Scientist: This site on the CRISPR type III-B protein Cmr5 mixes aromatic rings with charged side chains, mostly on helices. How does a minibinder cover the rings and still satisfy the charges?

The target is METRNQKHARAAYARVKAVEGWPVEKKYGALALNFPVMVLQSGLAQATGFLLAKGREEHLRYLDDLADVLGEGNGQGFHGKIIASDLGDYQDLTRRTLEAAGWFKRYAQGILKAESTDGEST

The starting binder, 94 residues long, is QKKKESDREERQRFLEERLERLPQQAEHFEAQLAAQIEALDATEERKKKAKEDGDGDTSEAEEEIDEAFEKVDETAEIIDKIEKQILKVLAEMQ

Modelled complex:
């Protein structure tokens, strides 16, 4: 039986692998590297809201992929749940999101060969 | 009095030394994890190529992929435990 973290690891691998060869691959990879820090520095609601506000292809794809791994539907629905959450649910979502985003970061480094500066304008 | 102050200083130095060593241990396992992810990806590429070449039996490649994920999961668990120890040390230093 797989733990939640093992399910995150397998699902995130599939999502990051699918980005390989995509025109905005480098920007997606840089976003995956930087997103955990964004959550830690700005909070989950602001970090996911930033992705929706920037709204470029890589932002929306990353948020959608992250939401899917978490079982939270698409990115817009995930953000809506976040801003509607009470404190306990918000803290749980933050923890779960950081766990999943950590896998996206690791796979971006290992598969996409991402570096944090690849998406300077991202 | 002076003994208590000396004990507090010794405990603080011990905690500071742990805080230096634990991130170094985590970095070692992060490097190992990166290599394991590269190996996982190489195994997945071999499986994909075998399917494209018409090989019908991918069971050996699938077993290799499962083993590669197990290694990735094991190393990630070690890193997670080290990170929790870092947080515990930080809490004790407050």
């Amino acid at each position: 039986m797989e733990t939640r973290n093992q399910k995150h690891a397998r699902a995130a691998y599939a999502r990051v692998k699918a980005v390989e060869g995509w025109p905005v691959e480098k920007k997606y990879g840089a976003l995956a590297l930087n997103f955990p820090v964004m959550v830690l520095q700005s909070g989950l609601a602001q970090a996911t809201g930033f992705l929706l506000a920037k709204g470029r292809e890589e932002h929306l794809r990353y948020l959608d992929d992250l939401a899917d791994v978490l079982g939270e539907g698409n990115g817009q629905g995930f953000h809506g749940k976040i801003i509607a959450s009470d404190l306990g649910d918000y803290q749980d979502l933050t923890r779960r999101t950081l766990e999943a985003a950590g896998w996206f970061k690791r796979y971006a480094q290992g598969i996409l060969k991402a570096e944090s500066t690849d998406g300077e304008s991202t | 009095q002076k003994k208590k102050e000396s004990d507090r200083e010794e405990r603080q130095r011990f905690l500071e030394e742990r805080l230096e060593r634990l991130p170094q241990q985590a970095e070692h396992f992060e490097a190992q994890l990166a290599a394991q992810i590269e190996a996982l990806d190489a195994t997945e590429e071999r499986k994909k190529k075998a399917k494209e070449d018409g090989d019908g039996d991918t069971s050996e490649a699938e077993e290799e992929i499962d083993e590669a994920f197990e290694k990735v999961d094991e190393t990630a668990e070690i890193i997670d435990k080290i990170e929790k120890q870092i947080l515990k040390v930080l809490a004790e230093m407050q």

Colleague: It starts with two helices against the site. The first meets the target's Tyr13, Lys17 and the stretch from Arg106 to Lys113; the second meets Gln6, Arg10, Tyr13 and Trp103. All structures and binding changes here come from a computational model, not from measurement.

Scientist: What does A76Q do to that design?

Colleague: Computed binding goes down sharply. The binder's Ala76, on the second helix, rests against the target's Trp103, and with glutamine the model cannot place the binder reliably. Room there may be limited.

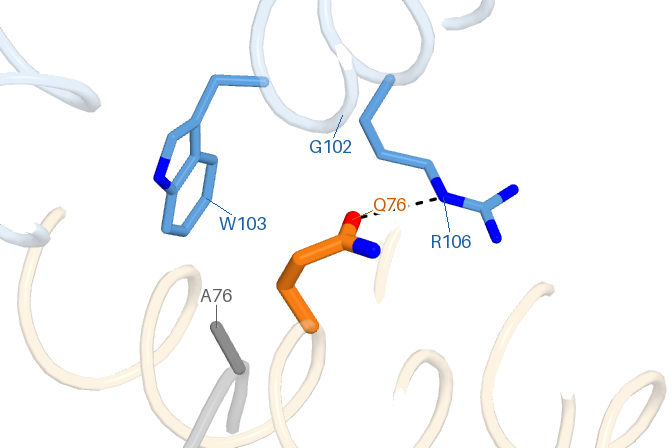
A76Q beside target Trp103 and Arg106, with the old side chain gray, the new one orange and target residues blue. Dashes in these pictures mark polar contacts in a single prediction; the text goes by what most predictions agree on, which may be fewer bonds.

Scientist: And L33W+L40F+E45Y+A76D?

Colleague: That mutant is far less likely to bind, by the model, and its position is uncertain. On the first helix, Leu33 and Leu40 normally touch the target's Arg106 and Tyr13, while Glu45 pairs with its Lys17. Added bulk, a lost charge or aspartate beside Trp103 could each be responsible.

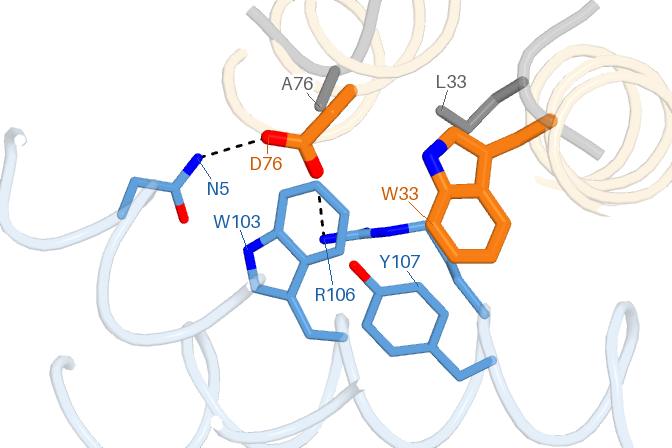
L33W and A76D with target Trp103, Arg106 and Tyr107.

Scientist: What about I79V?

Colleague: Computed binding holds about level. Either side chain on the second helix only grazes the target's Arg106, so a methyl group probably matters little. The binder's Asp73 also slips off Gln6. The starting design remains the current lead.

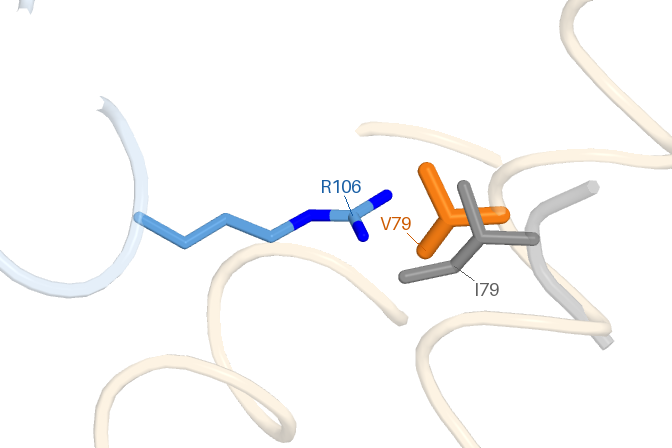
I79V near target Arg106.

Scientist: How does L40I+E44D fare?

Colleague: Computed binding goes down a long way. The binder's Leu40 and Glu44 both lie against the target's Tyr13, and the mutant finds no dependable fit. Branching nearer the backbone or shortening the acid might uncover that ring, and both replacements suit helices less well.

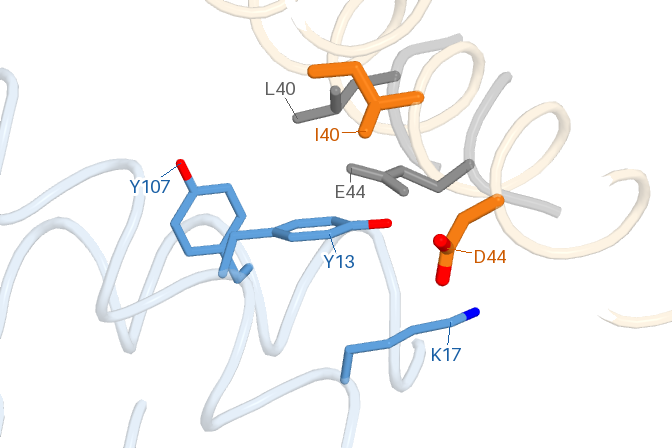
L40I and E44D with target Tyr13, Lys17 and Tyr107.

Scientist: D41F+E44S?

Colleague: By the model, it is much less likely to bind. The binder's Asp41 hydrogen-bonds to the target's Tyr13, forms a salt bridge with Lys17 and touches Ile111. Phenylalanine can make neither polar bond, and serine has less reach than Glu44. No clear arrangement emerges to tell those effects apart.

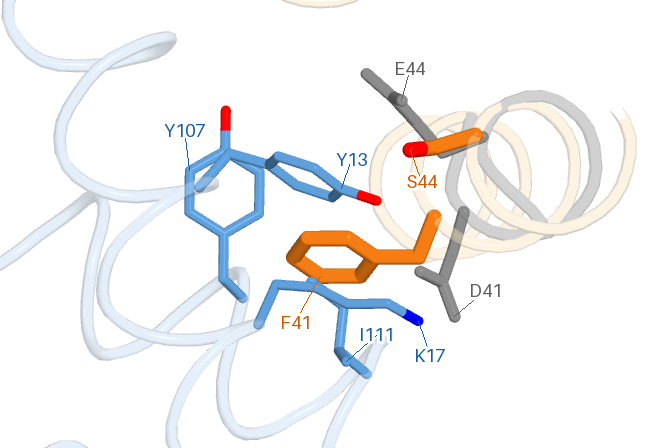
D41F and E44S laid onto the earlier design's pose, with target Tyr13, Lys17 and Ile111.

Scientist: What happens with E30D?

Colleague: Computed binding goes down steeply, and the docking becomes unreliable. Glu30, on the first helix, has no lasting target contact, so contacts don't explain this. Aspartate's weaker preference for helices is one possibility.

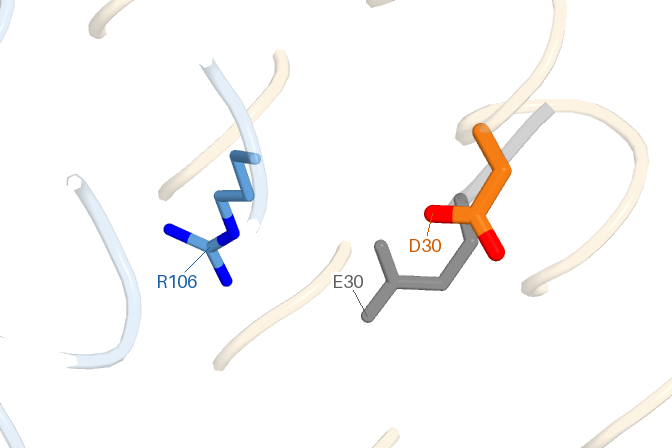
E30D near target Arg106.

Scientist: And D41P?

Colleague: The model makes it far less likely to bind, with no settled placement. Proline removes the carboxylate that engages the target's Tyr13 and Lys17. It also lacks a backbone NH, so it may distort the first helix.

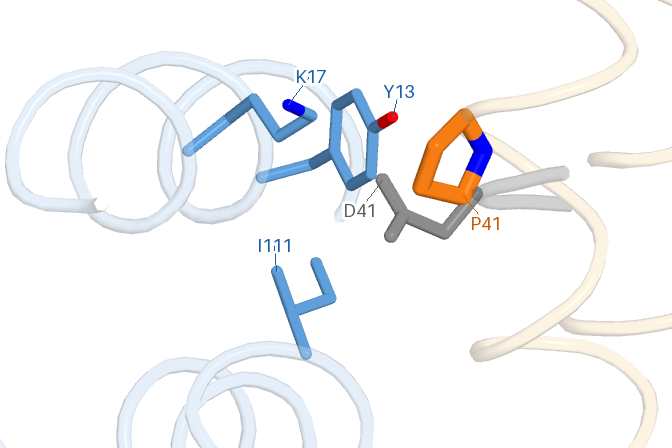
D41P with target Tyr13, Lys17 and Ile111.

Scientist: What comes of E30L+L40N?

Colleague: Computed binding goes down heavily, leaving the complex ill defined. Asparagine puts a polar amide where the binder's Leu40 covers the target's Tyr13, plausibly a poor trade. Since Glu30 changes too, neither swap can be singled out.

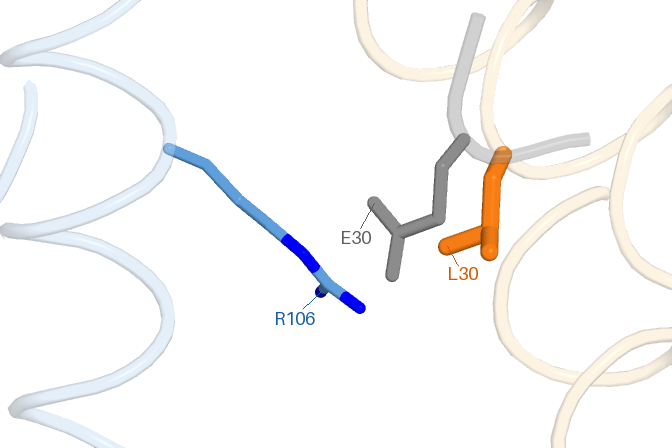
E30L laid onto the earlier design's pose, near target Arg106.

Scientist: How about E30A+L33Q+D41T+D73H?

Colleague: This mutant is much less likely to bind, according to the model, which cannot seat it convincingly. The binder gives up Leu33's hydrocarbon against the target's Arg106 and Asp41's charge opposite Lys17, while also changing its neighbour to Gln6. Any of the swaps could contribute.

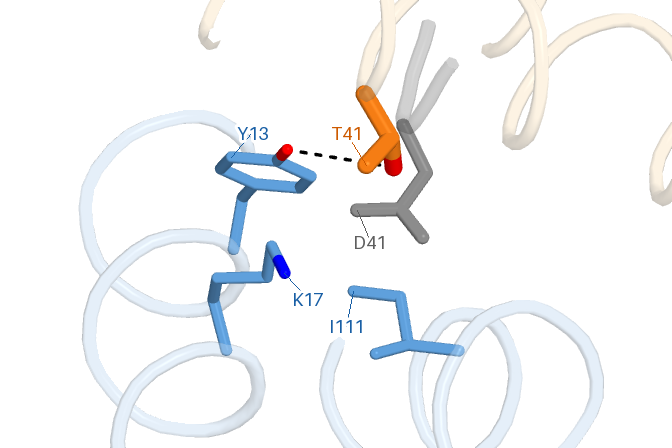
D41T with target Tyr13, Lys17 and Ile111.

Scientist: What does R8T+A26L+K84I+L87E give?

Colleague: Computed binding goes up, making this the current lead. None of these positions, spread over both helices, steadily touches the target before or after. The effect may come through the binder's own fold or its more negative charge, but the contacts offer no explanation.

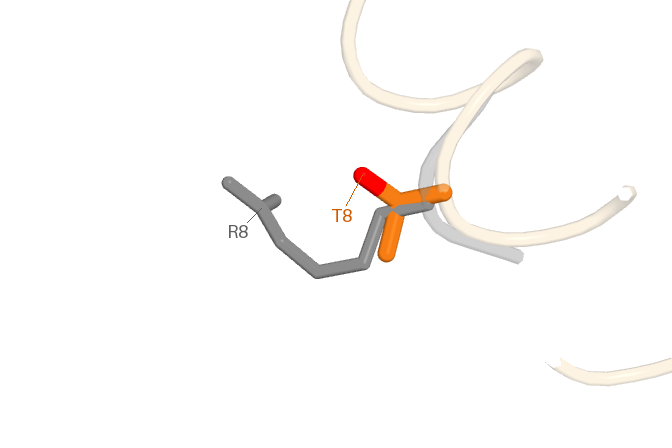
R8T, with the old binder laid onto the new pose and no target residue close enough to draw.

Scientist: And D73L on that background?

Colleague: It is more likely to bind, by the model, and the swap is kept. On the second helix, Asp73 touches only the target's Gln6, whereas leucine also reaches Trp103. A nonpolar side chain probably suits that indole ring better than a carboxylate, which is costly to strip of water.

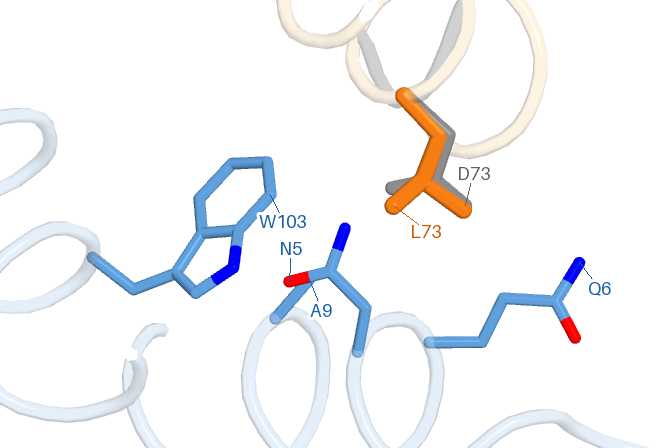
D73L with target Gln6, Ala9 and Trp103.

Scientist: What about F69A+L73F?

Colleague: Computed binding goes down against the current lead. The binder's Phe69 lies across the target's Arg10 and Tyr13, and alanine reaches neither. Phe73 adds Ala9 to its partners, and the first helix picks up contacts with Ile111 and Lys113. But Leu40 leaves Tyr13, and Asp66 loses its salt bridge to Arg10. Uncovering those target residues may outweigh the gains.

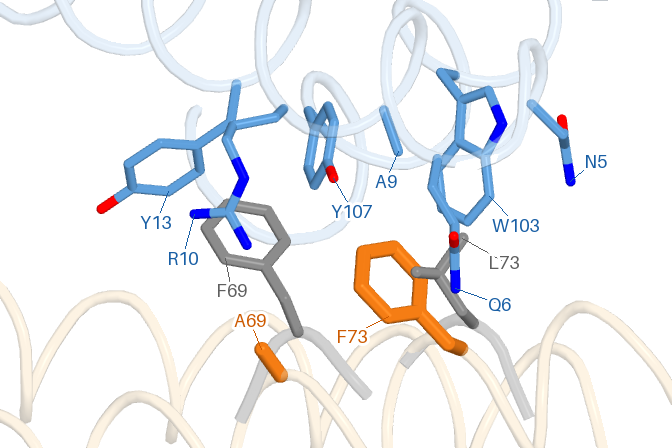
F69A and L73F with target Gln6, Ala9, Arg10, Tyr13 and Trp103.

Scientist: I37V+D66E+L73I+A76Q?

Colleague: The model rates it less likely to bind. On the first helix, Val37 keeps the target's Tyr107 and Gly110 but loses Ile37's contact with Arg106. Glu66 still pairs with Arg10, and Ile73 adds Ala9. Gln76 fits this time, touching Trp103 and hydrogen-bonding to Arg106, which trades the binder's Asp80 for Glu30 as its salt-bridge partner. That reshuffling may be the cost; new bonds need not bring a net gain.

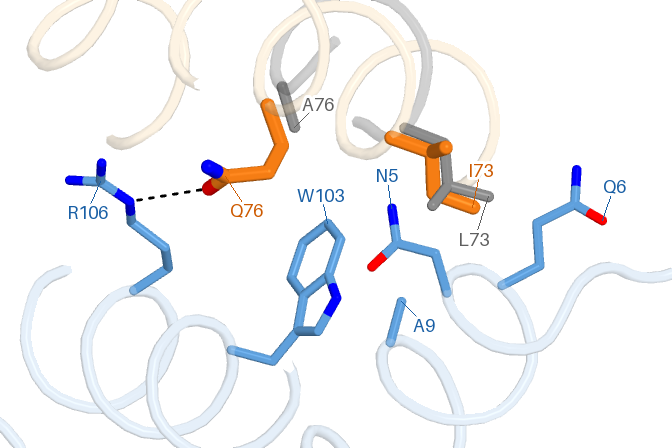
L73I and A76Q with target Gln6, Ala9, Trp103 and Arg106.

Scientist: How does F69L+A76Y do?

Colleague: Computed binding goes down drastically. The binder's Leu69 keeps the target's Arg10 but lets go of Tyr13. Tyr76 spreads over Gly102, Trp103 and Arg106, and that arginine leaves the binder's Asp80 for Glu30 and Glu83. Losing the ring at 69, crowding at 76, or both could account for it.

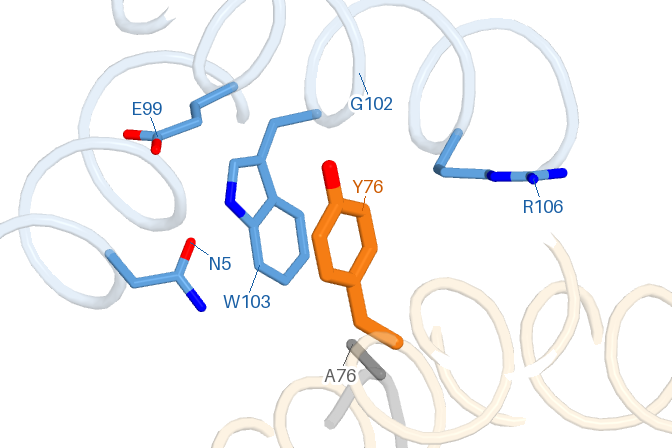
A76Y with target Gly102, Trp103 and Arg106.

Scientist: And I37M+V72W?

Colleague: It is far less likely to bind, by the model, and has no trustworthy orientation. The binder's Ile37 nestles against the target's Arg106, Tyr107 and Gly110, while Val72 on the second helix meets Trp103. Flexible methionine or bulky tryptophan may spoil a close fit.

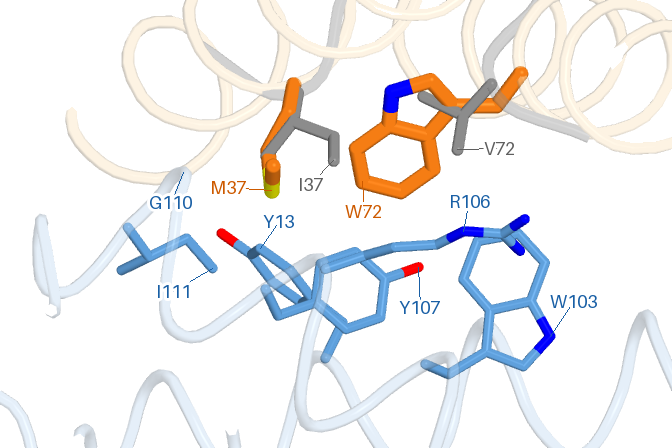
I37M and V72W laid onto the earlier design's pose, with target Trp103, Arg106, Tyr107 and Gly110.

Scientist: What does L40W+A61L do?

Colleague: Computed binding goes up, and both swaps are kept. The binder's Leu40 touches only Tyr13, while tryptophan spans the target's Tyr13 and Tyr107. Ile37 gains Ile111, Asp41 settles against Tyr13, and Phe69 shifts from Tyr13 to Ala9, though the Asp66 bridge to Arg10 goes. A broad ring joining both tyrosines is a plausible cause. Leu61, on the second helix, makes no steady target contact, but could help indirectly.

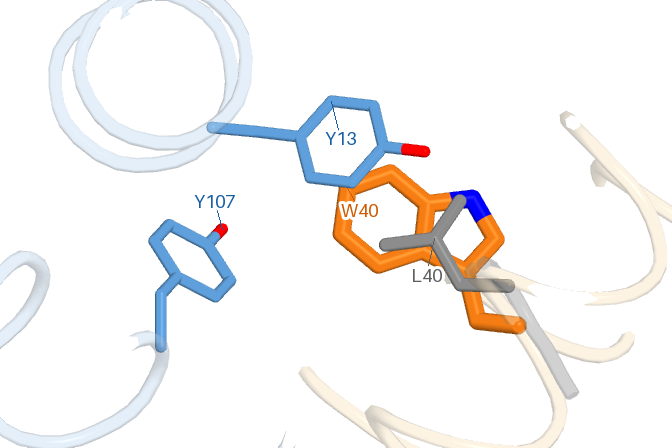
L40W with target Tyr13 and Tyr107.

Scientist: Which design comes out best overall?

Colleague: That one, carrying R8T+A26L+L40W+A61L+D73L+K84I+L87E. By the model it is far more likely to bind than the start, and its interface is confidently predicted.

Its sequence is QKKKESDTEERQRFLEERLERLPQQLEHFEAQLAAQIEAWDATEERKKKAKEDGDGDTSELEEEIDEAFEKVLETAEIIDKIEIQIEKVLAEMQ

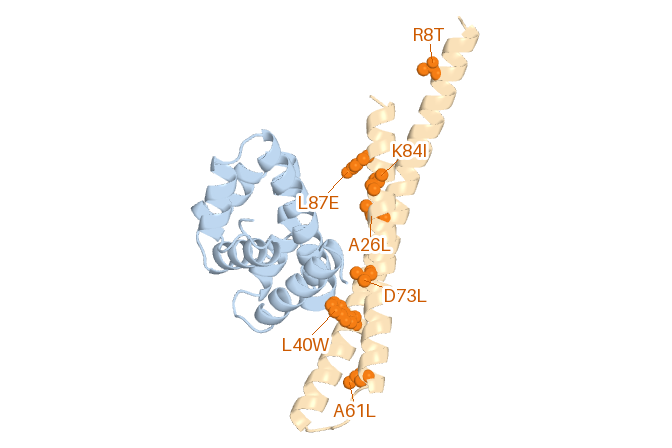
The final complex, with the target pale blue, the binder pale orange and side chains that differ from the start as orange spheres.

Scientist: So what does this target want from a binder?

Colleague: The predictions favor nonpolar cover for its rings, with acids facing its basic residues. On the binder's first helix, that means Leu33 against Arg106, Ile37 over Tyr107 and Gly110, and Trp40 across Tyr13 and Tyr107, with Glu44 also against Tyr13. On the second, it means an aromatic Phe69 by Ala9 and Arg10, and Val72, Leu73 and a small Ala76 around Trp103.

For polar bonds, they favor Asp41 serving both Tyr13 and Lys17, with Glu45 facing Lys17, Glu38 facing Lys113 and Asp80 facing Arg106. They argue against proline at 41, aspartate at 30 or 73, and larger side chains at 76. Shrinking Phe69, replacing Ile37 and enlarging Val72 also look unfavorable, though those swaps appear only alongside others.